Side-chain edits in a minibinder against a bacterial protein

The surface covered by the binder combined a helical patch with an exposed leucine, a stretch of strand, and proline-rich loops, with acidic side chains scattered among them. It belonged to a bacterial target annotated as a putative glutathione S-transferase-related transmembrane protein.

Target sequence: MNPELDLGIDRVIRAPRKVVWDAWTDPDSLARWWIPAPTVCRVDRLEVRPGGGFVTRMSDDGVAFAPHVDACFLVVEEFKRLVFTTAVDSRWRPANPEPVAMTAEVVFADHADGTDYRVVVRHGDPAARDLHAELGFADGWGGVTDQLARFVESTR

The starting minibinder had 74 residues and faced this surface with a helix, three strands and adjoining loops.

Starting sequence: MKELTEKQKKRADKIIKKILRKALKEGYEVEVKGMYLNEDVDPPRVNMTVALIKDGEIKSPFVAFFPGIPGLLD

The two are predicted to dock like this:
């Protein structure tokens, strides 16, 4: 992890790796936690394979949906690791999305109390990393990670 | 989701436009569409739904998050 370019979160989630993985990789589950409540998430595409599309939309009123994520998976290691990027969109076009382009690496490791869940979000330059931090990376990714934990811990 | 007061709208607008100066220089308009106090964390945090607008169309809506900001909510 390079702190000049990267932001990260760690969490022990009190559920087995498979359960946390399933919450990421089932579209109905992902829609329950991926965007901070009360904003509504809709998952248009979740093709969990290298080169697969990852497309979500969001709505404040549940009716009018706007684009949220349009990304491409780079690495899929079942129950262990997901990597996706917004620098290549879901149709394999180079992209430079606002506010920042990012590549996220999500790691699921065994822990005595469940899953050692780690996210590293990588940026192309220090200005992009700093902007993401100023826009609330810690609260945003931390917040949805709390939602993920609550979702999977309540369904064990 | 809580309604923004006009005072809160002005404060939120100033905050987010300062952060998004680069986008403004690139011709985007920045609009705070909504704001919500997230009470599920301590201290409570403010979530802002922000729209980036260019050529009259929303290009990259996103949610920005701030820890308690003095004067933003009261």
């Amino acid at each position: 992890m390079n702190p000049e370019l990267d932001l990260g979160i760690d969490r022990v989630i009190r559920a087995p790796r498979k359960v946390v993985w399933d919450a990421w990789t089932d579209p109905d589950s992902l829609a329950r936690w991926w965007i901070p409540a009360p904003t509504v998430c809709r998952v248009d595409r979740l093709e969990v394979r290298p080169g697969g599309g990852f497309v979500t939309r969001m709505s404040d009123d549940g009716v009018a949906f706007a684009p949220h994520v349009d990304a491409c998976f780079l690495v899929v290691e079942e129950f262990k690791r997901l990597v996706f990027t917004t620098a290549v969109d879901s149709r394999w076009r180079p992209a430079n999305p606002e506010p920042v382009a990012m590549t996220a690496e999500v790691v699921f490791a065994d822990h005595a109390d469940g899953t050692d869940y780690r996210v590293v979000v990588r940026h192309g330059d220090p200005a992009a990393r700093d902007l993401h931090a100023e826009l609330g990376f810690a609260d945003g990714w931390g917040g949805v990670t709390d939602q993920l934990a609550r979702f999977v811990e309540s369904t064990r | 989701m809580k309604e923004l007061t006009e005072k809160q709208k002005k404060r939120a607008d100033k905050i987010i436009k300062k952060i998004l100066r680069k986008a403004l220089k690139e011709g985007y308009e920045v609009e705070v569409k909504g704001m919500y106090l997230n009470e599920d964390v301590d201290p409570p945090r403010v979530n802002m739904t922000v729209a980036l607008i260019k050529d009259g169309e929303i290009k990259s809506p996103f949610v920005a998050f701030f820890p308690g900001i003095p004067g933003l909510l009261d």

All structures and binding outcomes here were computed by a predictive model, and none was measured. Each variant made one edit to the binder and was compared with the baseline, the best design up to that point.

(1) Introducing R45->E was predicted to lower binding. On the binder's second strand, R45 had rested against target D139 and formed a salt bridge with it. The variant could not be placed reliably on the target, but repulsion between two carboxylates seemed a likely cause.

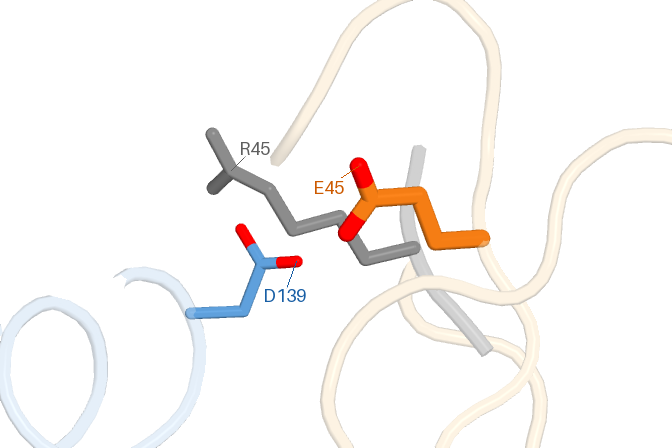
R45->E beside target D139, overlaid on the baseline pose, with the old side chain gray, the new one orange and target residues blue. Dashes in these pictures mark polar contacts in a single prediction; a bond that most other predictions lack is treated as absent in the text.

(2) The expected effect of Y36->V on affinity was detrimental. Y36, on the first strand, had lain against target P38, a common pairing of aromatic and proline rings. No dependable complex emerged with valine, which was probably too short to reach that loop.

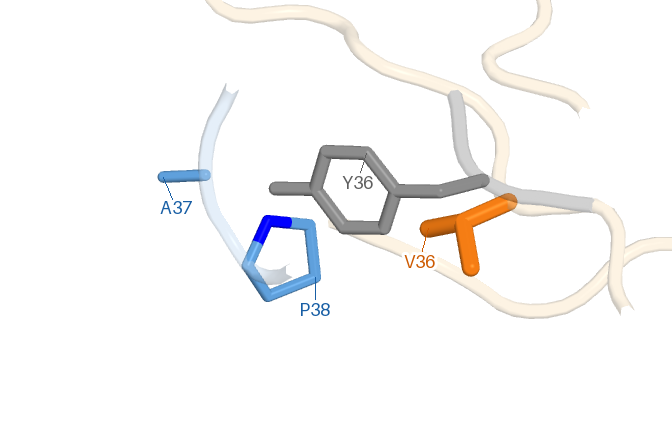
Y36->V near target A37 and P38, overlaid on the baseline pose.

(3) When S60->V was tried, modelled binding held steady. S60, on the third strand, had touched target E98 and hydrogen-bonded to its backbone. Valine has no hydroxyl for such a bond, and its uncertain placement left the tolerance unexplained. The baseline kept serine.

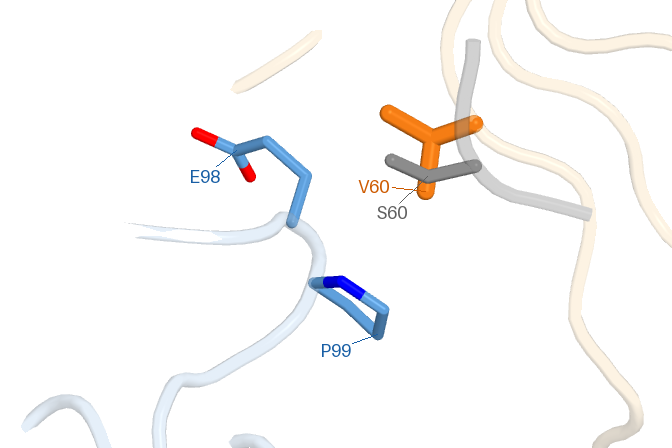
S60->V with target E98 and P99.

(4) With F65->W, the binder's predicted affinity fell. F65, on the third strand, had nestled against target P36, D139 and G140, with a main-chain hydrogen bond to target L135. The larger indole may have been too bulky for that spot, although the variant's pose was too doubtful to confirm it.

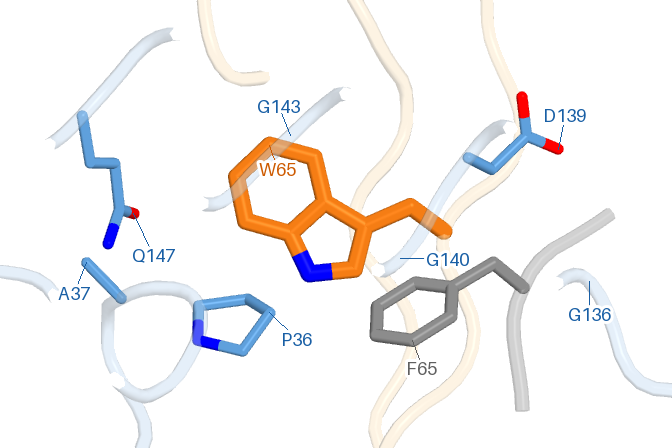
F65->W among target P36, A37, G136, D139, G140, G143 and Q147.

(5) Introducing F66->Y was predicted to leave binding intact. This third-strand phenylalanine had only grazed target E134, so an added hydroxyl plausibly had little to disturb. The variant's position on the target was uncertain, and the edit was not carried forward.

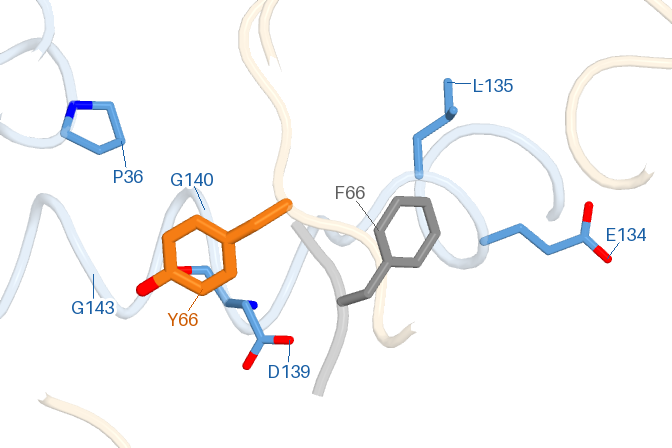
F66->Y overlaid on the baseline pose, near target residues including E134, L135 and D139.

(6) The computed effect of L20->Y on affinity was unfavorable. From the binder's helix, L20 had made glancing contact with target L131 and L135. No trustworthy pose was found, but a large ring with a polar tip may have fitted poorly beside those leucines.

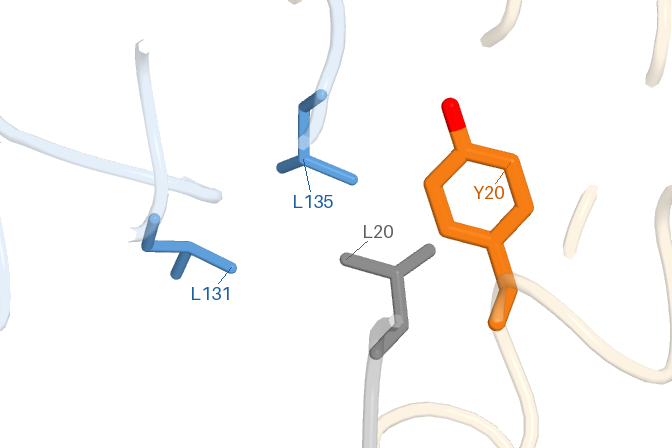
L20->Y with target L131 and L135.

(7) Y28->F was tried, and binding dropped in the prediction. Y28, in a binder loop, had leaned on target E98. Since the edit removed only the hydroxyl, that group perhaps suited the acidic neighbor. The baseline showed no hydrogen bond there, however, and the variant gave no reliable structure.

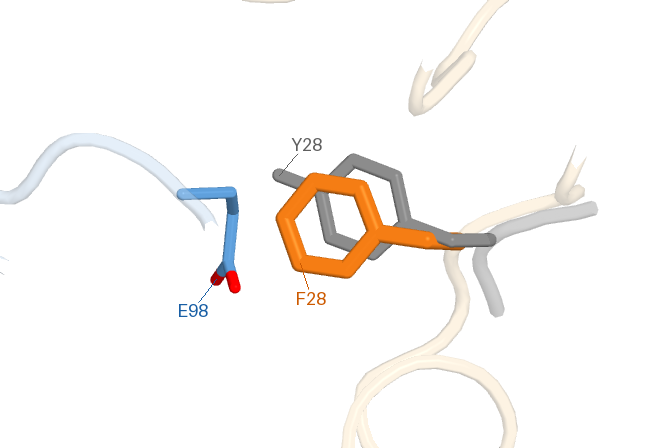
Y28->F beside target E98, overlaid on the baseline pose.

(8) With R45->Q, modelled affinity fell. Glutamine could not keep the second strand's salt bridge to target D139, and the complex was poorly defined. Because glutamine is neutral, repulsion alone could not account for the losses at this position.

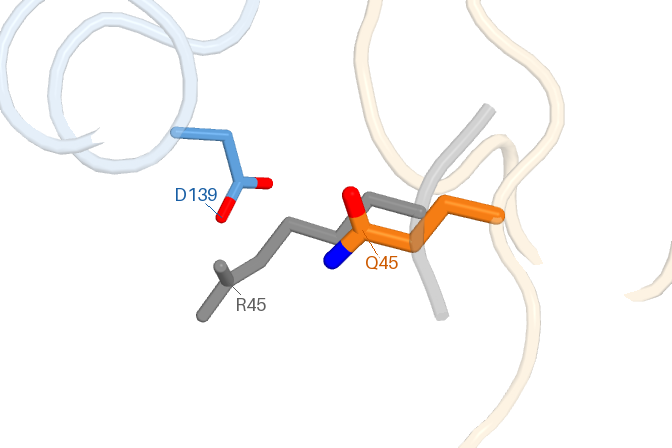
R45->Q beside target D139, overlaid on the baseline pose.

(9) Introducing R45->L left predicted binding about the same. Leucine gave up the salt bridge but still lay against target D139. Its nonpolar packing may have compensated in a way that glutamate and glutamine could not, so a positive charge here appeared dispensable. The starting design remained the baseline.

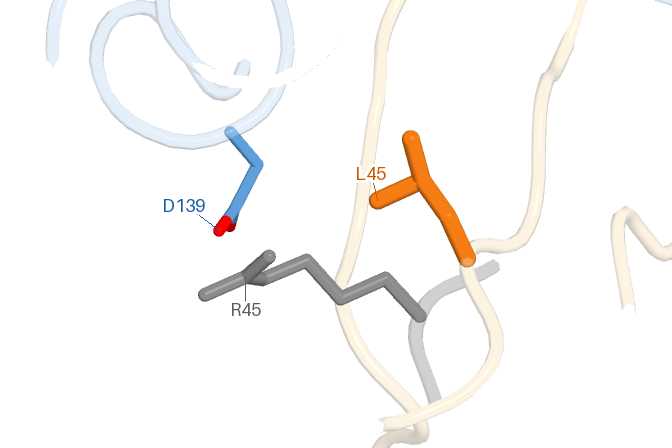
R45->L with target D139.

(10) The expected effect of S60->A on affinity was harmful. Alanine removed the hydroxyl from the third-strand residue that had bonded to the backbone of target E98, and no convincing pose resulted. Valine had been tolerated without a hydroxyl, so the position perhaps needed either a hydrogen bond or some extra bulk.

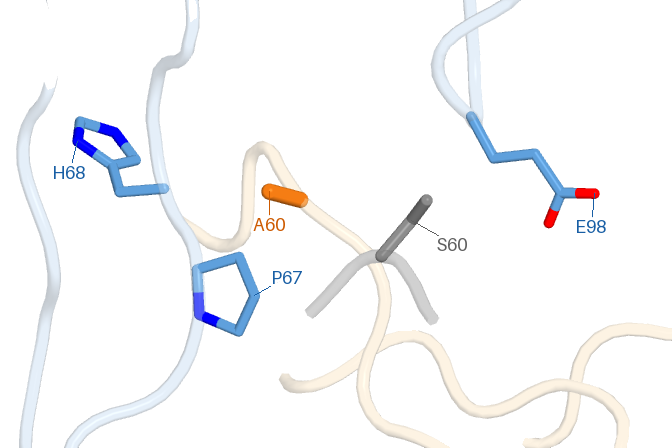
S60->A with target P67, H68 and E98.

(11) When P61->M was tried, predicted binding rose sharply. On the third strand, P61 had sat against target M58, A66 and P67. Methionine kept the packing with M58 and A66 and formed a main-chain hydrogen bond to target P67. Proline lacks an amide hydrogen, so replacing it probably let the strand pair with the target's backbone. Elsewhere, binder K33 gained contact with target D60, and binder V63 with target P36. Binder T49 lost its hydrogen bond to target D60, and binder S60 its packing against target E98. This variant became the baseline.

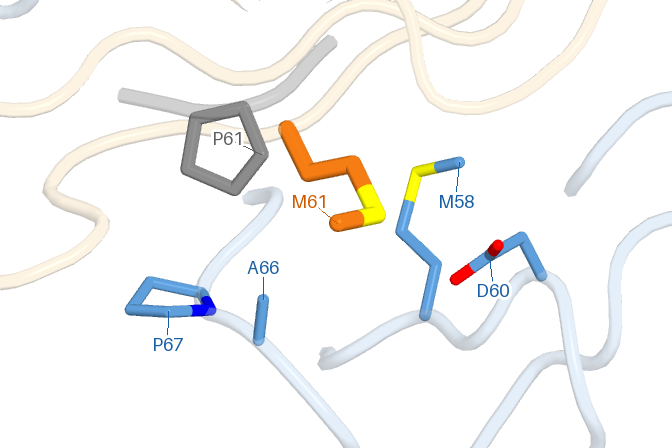
P61->M with target M58, D60, A66 and P67.

(12) With L20->M, computed affinity stayed where it was. In the new baseline, this helix leucine rested on target L135, and methionine did likewise. A flexible nonpolar chain apparently fitted where tyrosine had earlier fared poorly, but it offered no advantage, and leucine stayed.

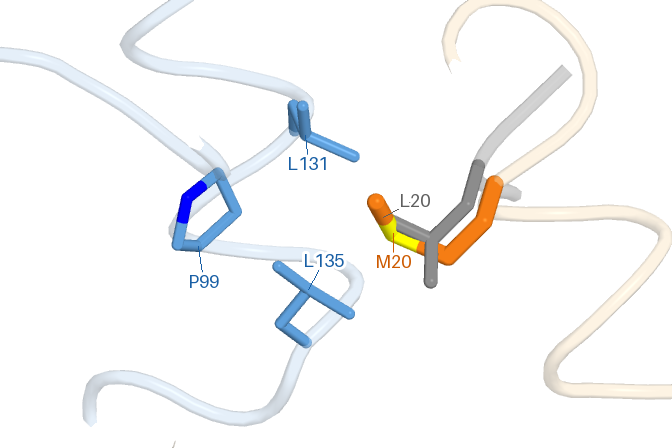
L20->M with target P99, L131 and L135.

(13) Introducing P67->R in the binder was predicted to raise binding. The proline, in the loop after the third strand, had only brushed target D139, whereas arginine reached it with a salt bridge. That added charge pairing, at the aspartate also served by binder R45, likely explained the gain. The edit joined the baseline.

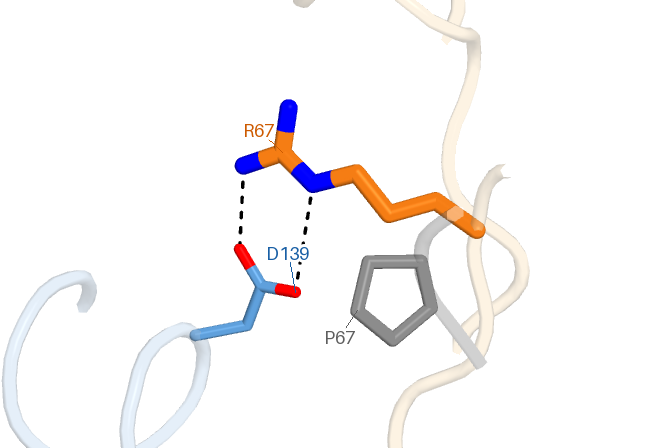
Binder P67->R with target D139.

(14) The modelled effect of N47->Q on affinity was beneficial. N47, on the second strand, had scarcely reached target A37, while glutamine hydrogen-bonded to that residue's backbone. One extra methylene seemed enough to bring the same amide group within range. This edit was also carried forward.

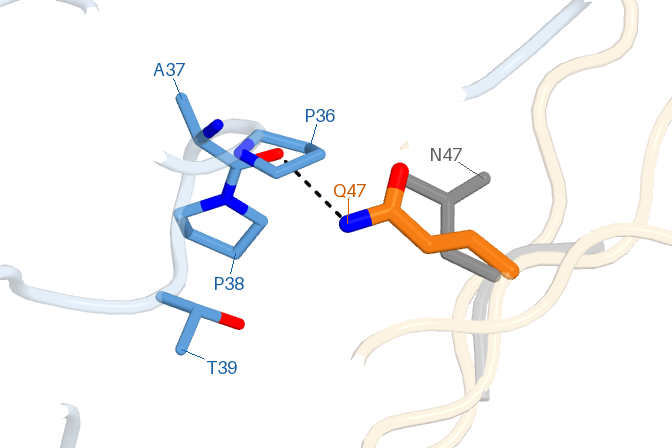
N47->Q with target P36, A37, P38 and T39.

(15) Y36->R was tried, and predicted binding held steady. By now Y36 both touched target P38 and hydrogen-bonded to target D60. Arginine kept the P38 contact, formed a salt bridge with D60 and bonded to its backbone, while binder T49 lost a hydrogen bond to target T39. These changes may have cancelled out. Taken with the valine result, this suggested that reach mattered more than aromaticity at this first-strand position. Tyrosine was retained.

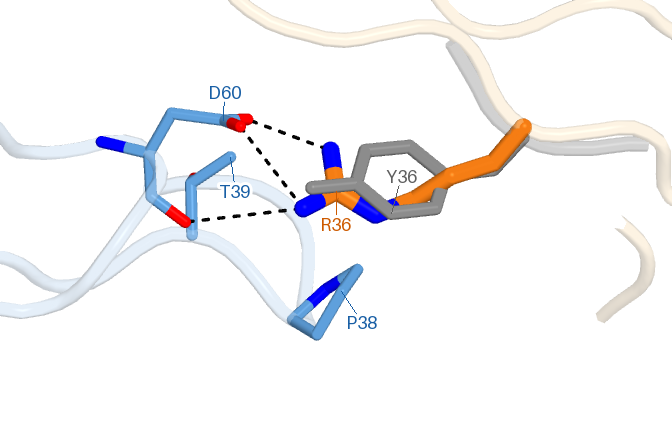
Y36->R with target P38, T39 and D60.

(16) With A23->L, expected affinity was essentially unchanged. A23, on the helix, had hardly met target E98, whereas leucine lay against both E98 and P99. Binder Y28 also gained a hydrogen bond to target E98, and binder L52 a contact with target P99. The contacts did not explain why these additions brought no benefit, and the baseline kept alanine.

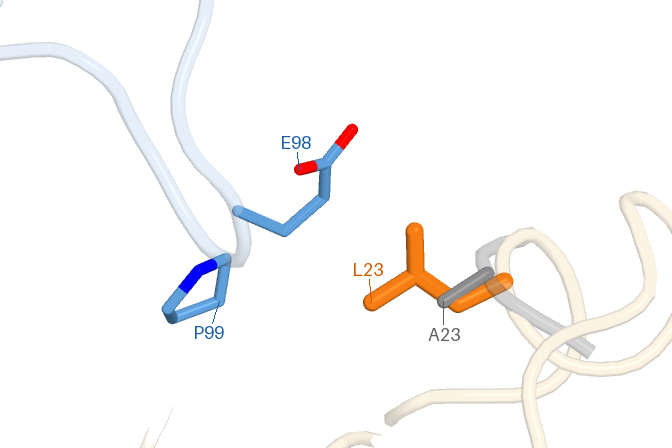
A23->L with target E98 and P99.

(17) Introducing K59->N left modelled binding intact. On the third strand, K59 had only skimmed target P67, and asparagine made similarly faint contact with target P67 and E98. The position seemed peripheral, and the edit was not kept.

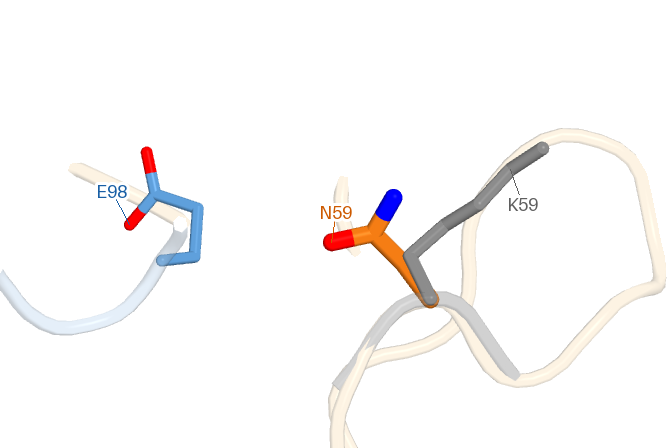
K59->N with target E98.

The best design was variant 14, which carried P61->M, P67->R and N47->Q. It was predicted to bind far better than the start, and its interface was modelled with confidence.

Final sequence: MKELTEKQKKRADKIIKKILRKALKEGYEVEVKGMYLNEDVDPPRVQMTVALIKDGEIKSMFVAFFRGIPGLLD

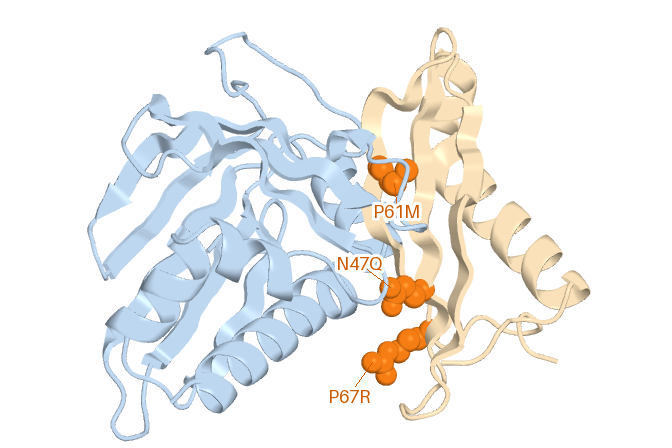
The final complex, with the target pale blue, the binder pale orange and the side chains that differ from the start as orange spheres.

The predictions favored a binder whose third strand combined main-chain hydrogen bonds with nonpolar packing. Binder M61 covered target M58 and A66, and its backbone bonded to target P67 and H68. Binder F62 and A64, with I19 and L20 from the helix, surrounded target L135, while binder V63 and F65 met target P36.

Around that core, the predictions favored side chains with enough reach: glutamine at binder position 47 for the backbone of target A37, arginine at 67 for target D139, and tyrosine or arginine at 36 for target P38 and D60. Binder position 45 accepted arginine or leucine, and position 20 leucine or methionine. Position 60 accepted serine or, with an uncertain pose, valine.

The predictions disfavored proline at binder position 61 above all, along with tryptophan at 65, tyrosine at 20, valine at 36, alanine at 60, phenylalanine at 28, and glutamate or glutamine at 45. Extra contact around target E98 and P99 brought no predicted gain.